Interviewer: The target is a calcium-binding protein from Gammaproteobacteria: NDTLRGGVYGDTYRFNLGDGHDVITDITNSNSTSYRDILQFGGTADFDEEDLWFSREGDDLQITIAGTNDQITVNDWYTSSNNQIEEISIGSSVLFNTKVEQLVSAMASYDVPNGEGNVIPQDVKEELQPVIANTWQAA

The starting binder is a nanobody, numbered sequentially along its chain: QVQLVESGGGLVQPGGSLRLSCAASRSTISTYTVGWYRQAPGKERESVASHSRYGSINYADSVKGRFTISRDNAKNTVYLQMNSLKPEDTAVYYCTTRDGGSRERSWGQGTQVTVSS

A model of the two together, with the target as the first chain:
Amino acid sequence: NDTLRGGVYGDTYRFNLGDGHDVITDITNSNSTSYRDILQFGGTADFDEEDLWFSREGDDLQITIAGTNDQITVNDWYTSSNNQIEEISIGSSVLFNTKVEQLVSAMASYDVPNGEGNVIPQDVKEELQPVIANTWQAA
Amino acid sequence: QVQLVESGGGLVQPGGSLRLSCAASRSTISTYTVGWYRQAPGKERESVASHSRYGSINYADSVKGRFTISRDNAKNTVYLQMNSLKPEDTAVYYCTTRDGGSRERSWGQGTQVTVSS
């Protein structure tokens, strides 16, 4: 459970299974830079983009690894686009900040699947398939 | 449940190549994340490569640039091309499938790869 703070240039934040609950904050402390921030999930055969659940909590973006207690919160995501991480990646796939809201909106109809042993129900996975396919793209 | 059978293992000299195949039956792999794990003697089983249903590919750092995972959904088969093999790659290699968002998975019985000078 860590608090990660941004620097004056673009940063790469890494998050893996077992990392617990981390918080990214102060993303916009660099002035007028073209550098982008990147959040990298350490994907494996046990964990890929289909396991990532996107939700809004107040002004923050929360990303939960389904069926675990692992979650990363990006503070103030909804306060300004300057507080957003521009790229979220897992393996050879990337999700740009401009596409995140499609996932959040689609997933908002369902309970966050956090906690050991919870699964995303099959009918929910079928409902989400088109938005997942249309948001994540090859790096 | 998906049934998985690996083939293509064997003895090879360092610097050599092998191609592993994993034939799936009883269900199609098209909606599954497929992957390869390996277990060397006295070590825990570790992830080597994975290929999600949406096309995301992951590799362990130790094999990146040398190994290539692929899948052929029409043939219901997963492949692992292993190039520039090192003695440290010696292990039993297991094919696996996982239904994303779930912990449920299937395992093959494994195929031995031995890299020895």
């Amino acid at each position: 459970n860590d608090t990660l703070r941004g620097g004056v240039y673009g940063d790469t934040y890494r998050f893996n299974l077992g990392d617990g609950h981390d918080v990214i904050t102060d993303i916009t402390n660099s002035n007028s830079t073209s550098y982008r921030d990147i959040l990298q999930f350490g994907g494996t055969a046990d964990f890929d983009e289909e396991d990532l659940w996107f939700s809004r909590e107040g002004d923050d973006l929360q990303i939960t690894i389904a069926g675990t207690n692992d979650q990363i919160t990006v503070n103030d995501w909804y306060t300004s686009s300057n507080n957003q991480i521009e790229e979220i990646s897992i393996g050879s796939s990337v999700l740009f900040n401009t596409k995140v809201e499609q996932l959040v909106s689609a997933m908002a109809s369902y309970d966050v699947p956090n906690g050991e042993g919870n699964v995303i129900p099959q009918d929910v996975k079928e409902e989400l398939q088109p938005v997942i396919a249309n948001t994540w793209q090859a790096a | 449940q998906v049934q998985l059978v690996e083939s293509g293992g064997g003895l090879v000299q360092p610097g050599g190549s092998l191609r592993l195949s994993c034939a799936a039956s009883r269900s199609t792999i098209s909606t599954y994340t497929v992957g390869w794990y390996r277990q060397a003697p006295g070590k825990e089983r570790e992830s080597v490569a994975s290929h999600s249903r949406y096309g995301s590919i992951n590799y362990a750092d130790s094999v990146k640039g040398r190994f290539t995972i692929s899948r052929d959904n029409a043939k219901n088969t997963v492949y692992l091309q292993m190039n520039s093999l090192k003695p440290e790659d010696t292990a039993v290699y297991y094919c696996t499938t996982r239904d994303g968002g779930s912990r449920e998975r299937s395992w093959g019985q494994g195929t031995q790869v031995t890299v020895s000078s």

Where does it sit?

Designer: On the target's acidic stretch from Asp46 to Asp51, the segment from Ile90 to Ser93, and a helical face bearing Lys125 and Gln129. Structures and outcomes here are all computed, with nothing measured in a lab.

Interviewer: In the binder's CDR2, Ser56 hydrogen-bonds to the backbone of target Ile90. What is the verdict on Ser56→Tyr?

Designer: Strongly unfavourable; predicted binding drops. No reliable pose emerges, perhaps because the ring cannot fit where serine does.

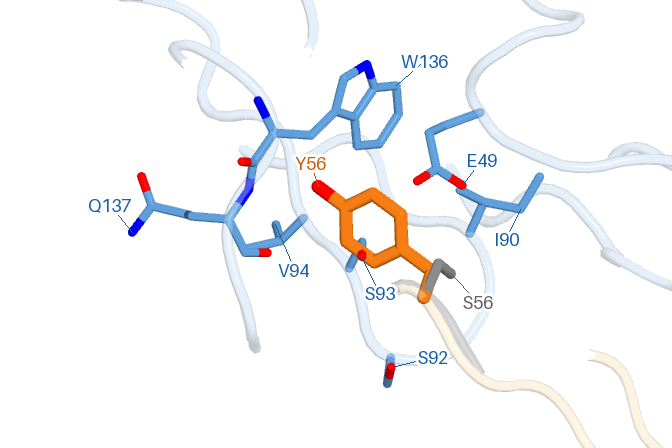
Ser56→Tyr overlaid on the earlier pose near target Ile90 and Ser93, with the old side chain gray, the new one orange and target residues blue. Only one of the repeated predictions is pictured each time, with dashes for its possible hydrogen bonds; the text counts only contacts that most of the models share.

Interviewer: In CDR3, Gly100 bonds through its backbone to target Lys125. Is Gly100→Glu an improvement or a regression?

Designer: A large predicted regression, with no dependable placement. Glutamate could in principle pair with lysine, but the loop may need glycine's flexibility.

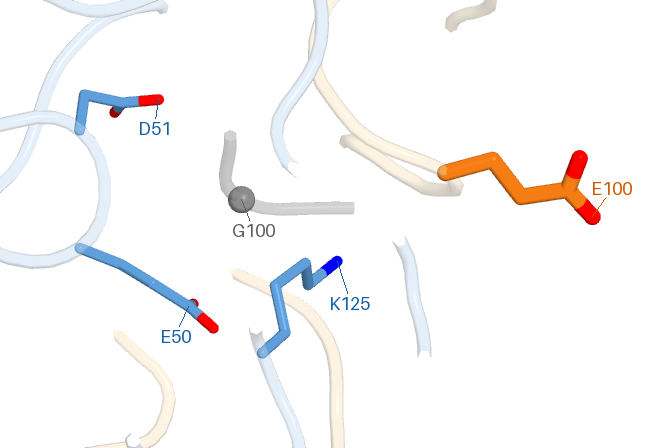
Gly100→Glu overlaid on the earlier pose near target Glu50, Asp51 and Lys125.

Interviewer: The backbone of Gly101 bonds to target Asp51 and Ile120. Does Gly101→Ile favour binding?

Designer: The prediction heavily disfavours it, and the docking becomes uncertain. A side chain probably obstructs that close backbone approach.

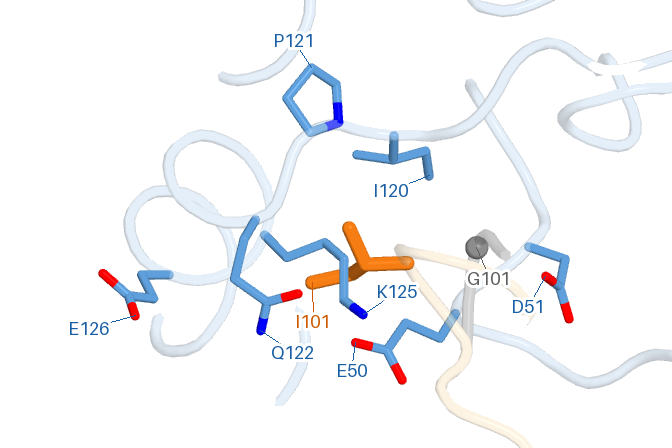
Gly101→Ile overlaid on the earlier pose near target Asp51, Ile120 and Lys125.

Interviewer: Arg98, also in CDR3, forms salt bridges with target Asp48 and Asp51 and touches Ala45 and Asp46. Does Arg98→His make a better binder?

Designer: No, a far poorer one in the model. Histidine hydrogen-bonds to Asp46 but loses the salt bridges. Shorter and mostly neutral, it seems ill suited to this acidic cluster.

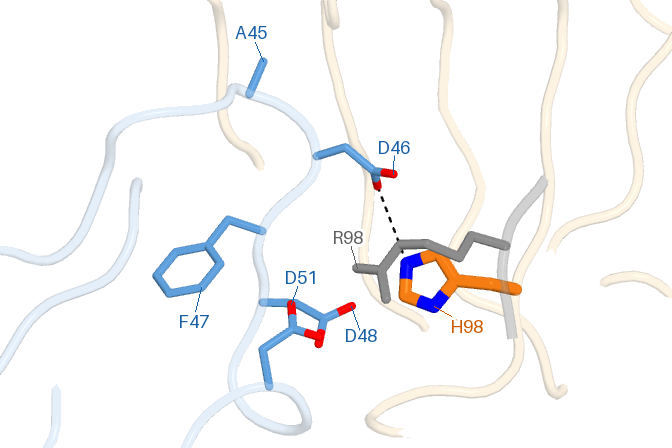
Arg98→His beside target Asp46, Asp48 and Asp51.

Interviewer: CDR2's Tyr54 rests against target Glu49, Glu50, Gln129, Ile132 and Ala133. How do you judge Tyr54→Phe?

Designer: Favourable; predicted binding rises, and this becomes the working design. Phenylalanine touches the same residues, so the contacts don't explain the gain. Possibly it avoids burying a hydroxyl that had no bonding partner on the target.

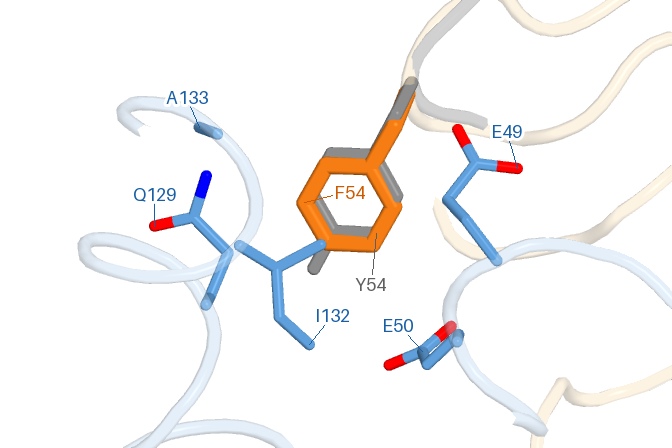
Tyr54→Phe among target Glu49, Glu50, Gln129, Ile132 and Ala133.

Interviewer: Back to Gly101 and its backbone bonds to target Asp51 and Ile120. Does Gly101→Glu improve on the working design or regress?

Designer: It regresses sharply in the prediction. Those bonds vanish, as does binder Asp99's salt bridge to target Lys125. Glutamate lies against target Gln122 and Glu126, so repulsion from Glu126 may compound the crowding.

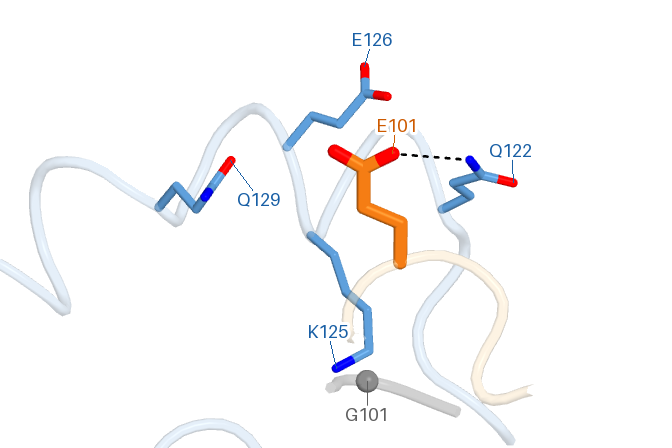
Gly101→Glu near target Gln122 and Glu126, with the old binder overlaid on the new pose.

Interviewer: Arg105 in CDR3 has a salt bridge with target Asp46. Is binding helped or hindered by Arg105→Tyr?

Designer: Helped, by the model's account, and it joins Phe54 in the working design. Tyrosine both hydrogen-bonds to Asp46 and lies against it. The binder's framework residues Tyr37 and Ser47 also gain contacts there. A snugger fit around Asp46 may outweigh the lost salt bridges, this one and binder Asp99's to target Lys125.

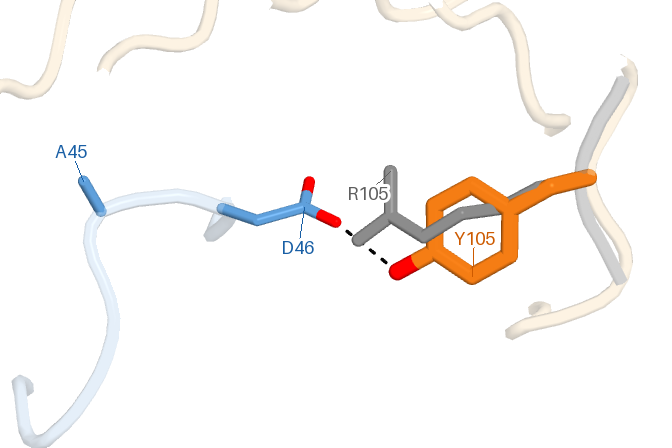
Arg105→Tyr beside target Ala45 and Asp46.

Interviewer: Arg98 now pairs with target Asp46, Asp48 and Asp51. Is the Arg98→Gln mutant the better binder?

Designer: No, it is predicted to be much poorer, with no convincing pose. Glutamine can donate hydrogen bonds, but the cluster probably needs a positive charge.

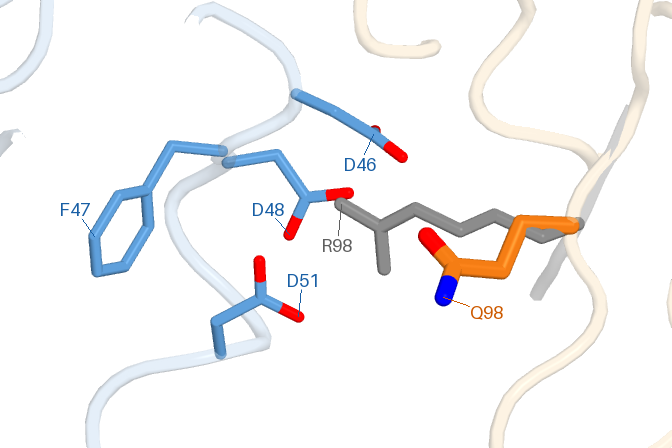
Arg98→Gln overlaid on the earlier pose near target Asp46, Asp48 and Asp51.

Interviewer: And the verdict on Arg98→Leu, facing those same aspartates?

Designer: Very unfavourable for predicted binding, and again the placement is unreliable. Leucine offers carboxylates neither charge nor hydrogen bonds, which likely explains it.

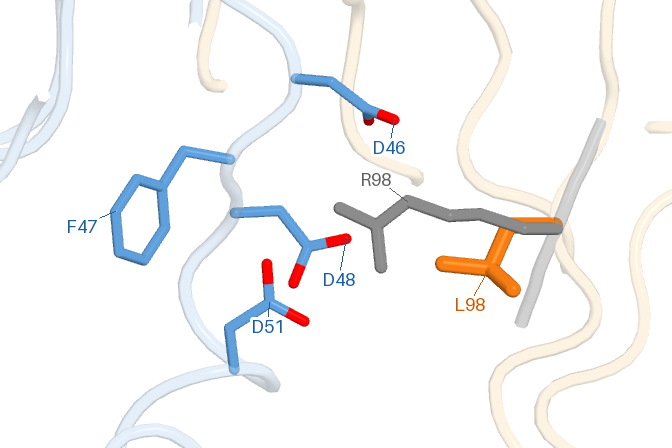
Arg98→Leu overlaid on the earlier pose near target Asp46, Asp48 and Asp51.

Interviewer: CDR3's Glu104 only grazes target Val119. Is Glu104→Ile a step forward or back?

Designer: Neither; it is modelled about on par and isn't kept. Isoleucine finds no lasting contact, suggesting this position contributes little to the interface.

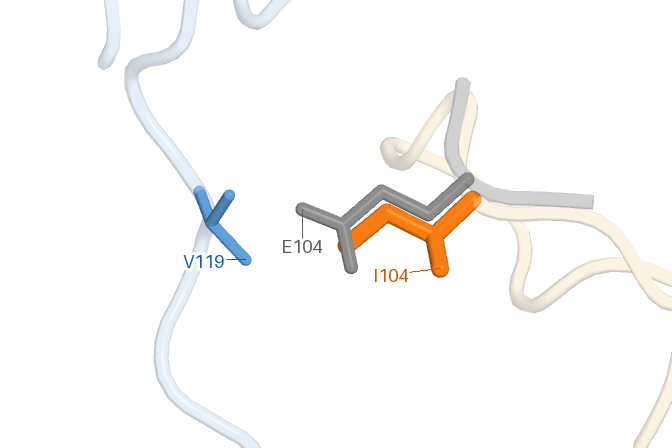
Glu104→Ile with target Val119.

Interviewer: Gly101 retains its backbone bond to target Asp51. Does Gly101→Arg favour binding or disfavour it?

Designer: It strongly disfavours it in the prediction, leaving no trustworthy pose. With hydrophobic, negative and positive replacements all faring badly, the limit seems to be space or backbone shape.

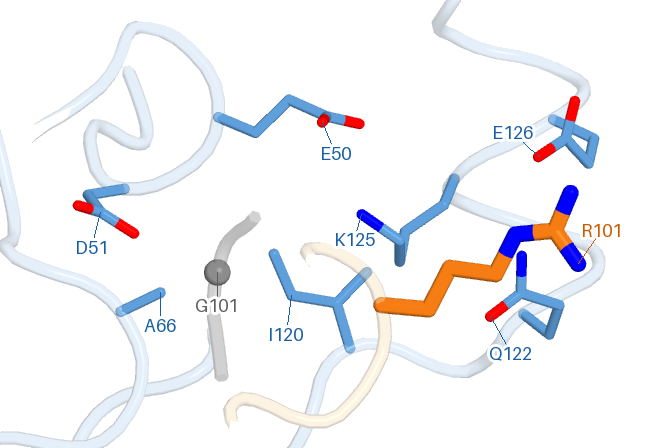
Gly101→Arg overlaid on the earlier pose near target Glu50, Asp51 and Glu126.

Interviewer: Asn58 in CDR2 sits against target Ala45 and Gly91. Does Asn58→Pro give a better binder?

Designer: No, a far weaker one is expected. Proline keeps Ala45 but loses Gly91, and binder Ile57 loses its backbone pairing with target Ser92. The rigid ring may distort that stretch.

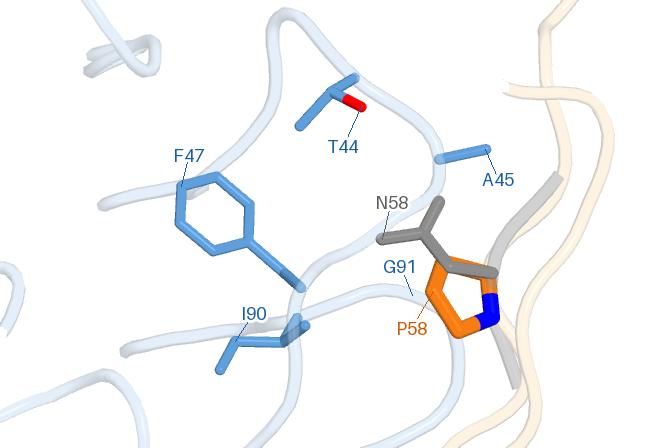
Asn58→Pro near target Ala45 and Gly91.

Interviewer: CDR2's Ser52 touches target Asp48 and hydrogen-bonds to Glu49. How would you rate Ser52→His?

Designer: Unfavourable; computed binding falls steeply, and no pose is well supported. The ring is probably too large for such close quarters.

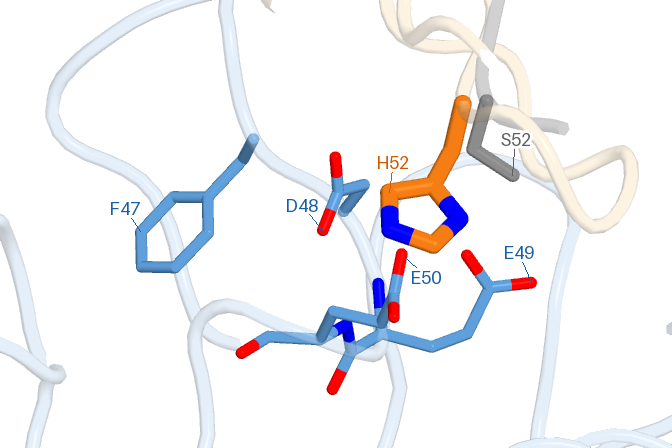
Ser52→His overlaid on the earlier pose near target Asp48 and Glu49.

Interviewer: Ser56 now bonds to target Ser93 as well as the Ile90 backbone. On this working design, is Ser56→Tyr an improvement or a regression?

Designer: Again a large predicted regression. The binder shifts, tyrosine holds no steady contact, and binder Arg98 loses its bond to the target's Asp46 backbone. Both backgrounds suggest this spot needs a small side chain.

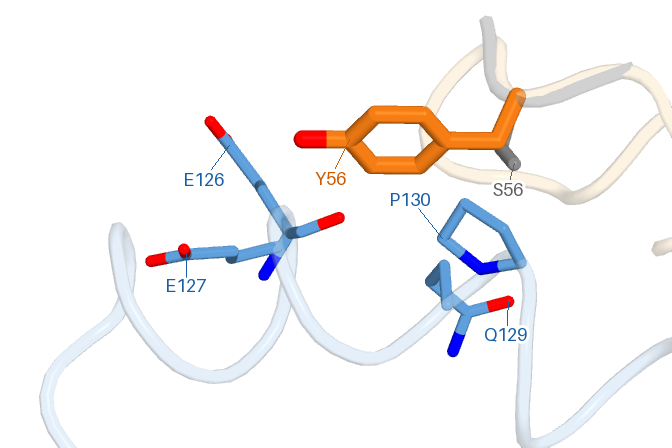
Ser56→Tyr near target Glu126, Gln129 and Pro130, with the old binder overlaid on the new pose.

Interviewer: Returning to Asn58, against target Ala45 and Gly91, does Asn58→Val help or hinder?

Designer: It hinders predicted binding, though less than proline. Valine touches target Gly43 instead, and binder Tyr37 and Ser47 lose contacts around Asp46, despite gains elsewhere. Both replacements lose Gly91, so asparagine's shape or polarity may seat this region better.

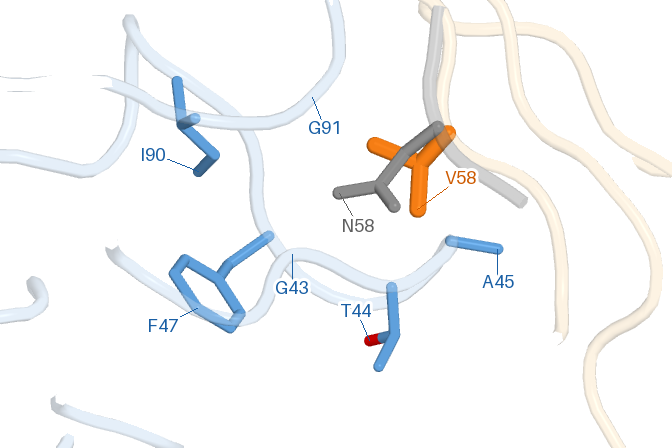
Asn58→Val near target Gly43, Ala45 and Gly91.

Interviewer: Arg53 in CDR2 forms salt bridges with target Glu50 and Glu126, though it sits near the like-charged Lys125. Is the Arg53→His mutant a better binder?

Designer: No, the model finds it far poorer. Histidine hydrogen-bonds to Glu50 and touches Gln129, but the salt bridges go. They apparently matter more than relieving the repulsion from Lys125.

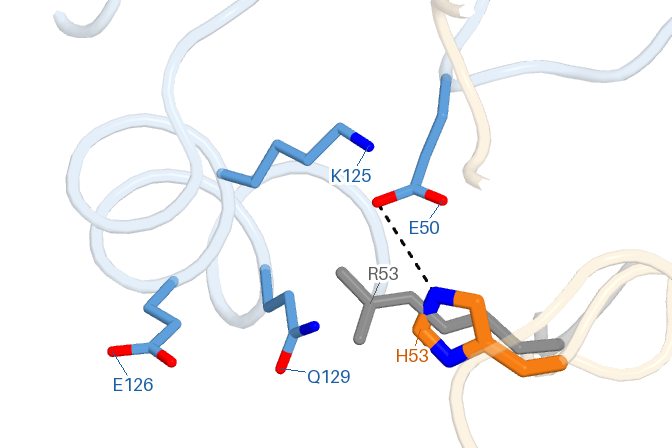
Arg53→His among target Glu50, Lys125, Glu126 and Gln129.

Interviewer: Which design comes out best overall?

Designer: The one carrying Tyr54→Phe and Arg105→Tyr, predicted to bind far better than the start, with a confidently modelled interface: QVQLVESGGGLVQPGGSLRLSCAASRSTISTYTVGWYRQAPGKERESVASHSRFGSINYADSVKGRFTISRDNAKNTVYLQMNSLKPEDTAVYYCTTRDGGSREYSWGQGTQVTVSS

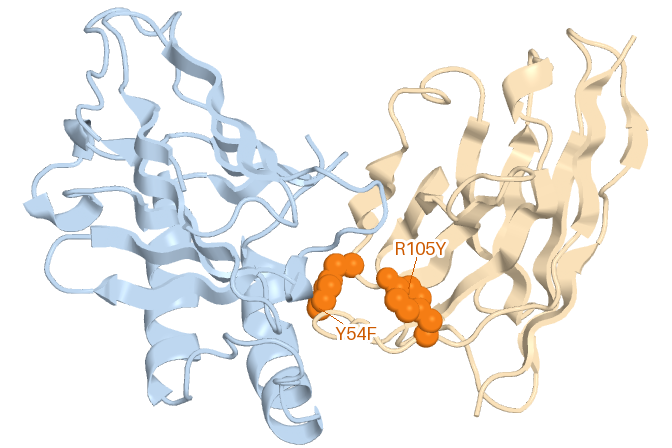
The final complex, target pale blue and binder pale orange, with the mutated side chains Phe54 and Tyr105 as orange spheres.

Interviewer: What does this target want from a binder?

Designer: The predictions favour arginine at binder positions 98 and 53, reaching the target's aspartate cluster and its Glu50 and Glu126. Binder Arg103 also pairs with that cluster, though no mutant tests it. Aromatic rings suit two places: phenylalanine at 54, against target Ile132 and Ala133, and tyrosine at 105, against target Asp46.

Where the binder approaches closely, the predictions favour glycine at 100 and 101, serine at 52 and 56, and asparagine at 58, beside the backbone pairing with target Ser92. Position 104 seems tolerant. They argue against adding bulk at the glycines and serines, putting proline or valine at 58, or giving up the charge at 53 or 98.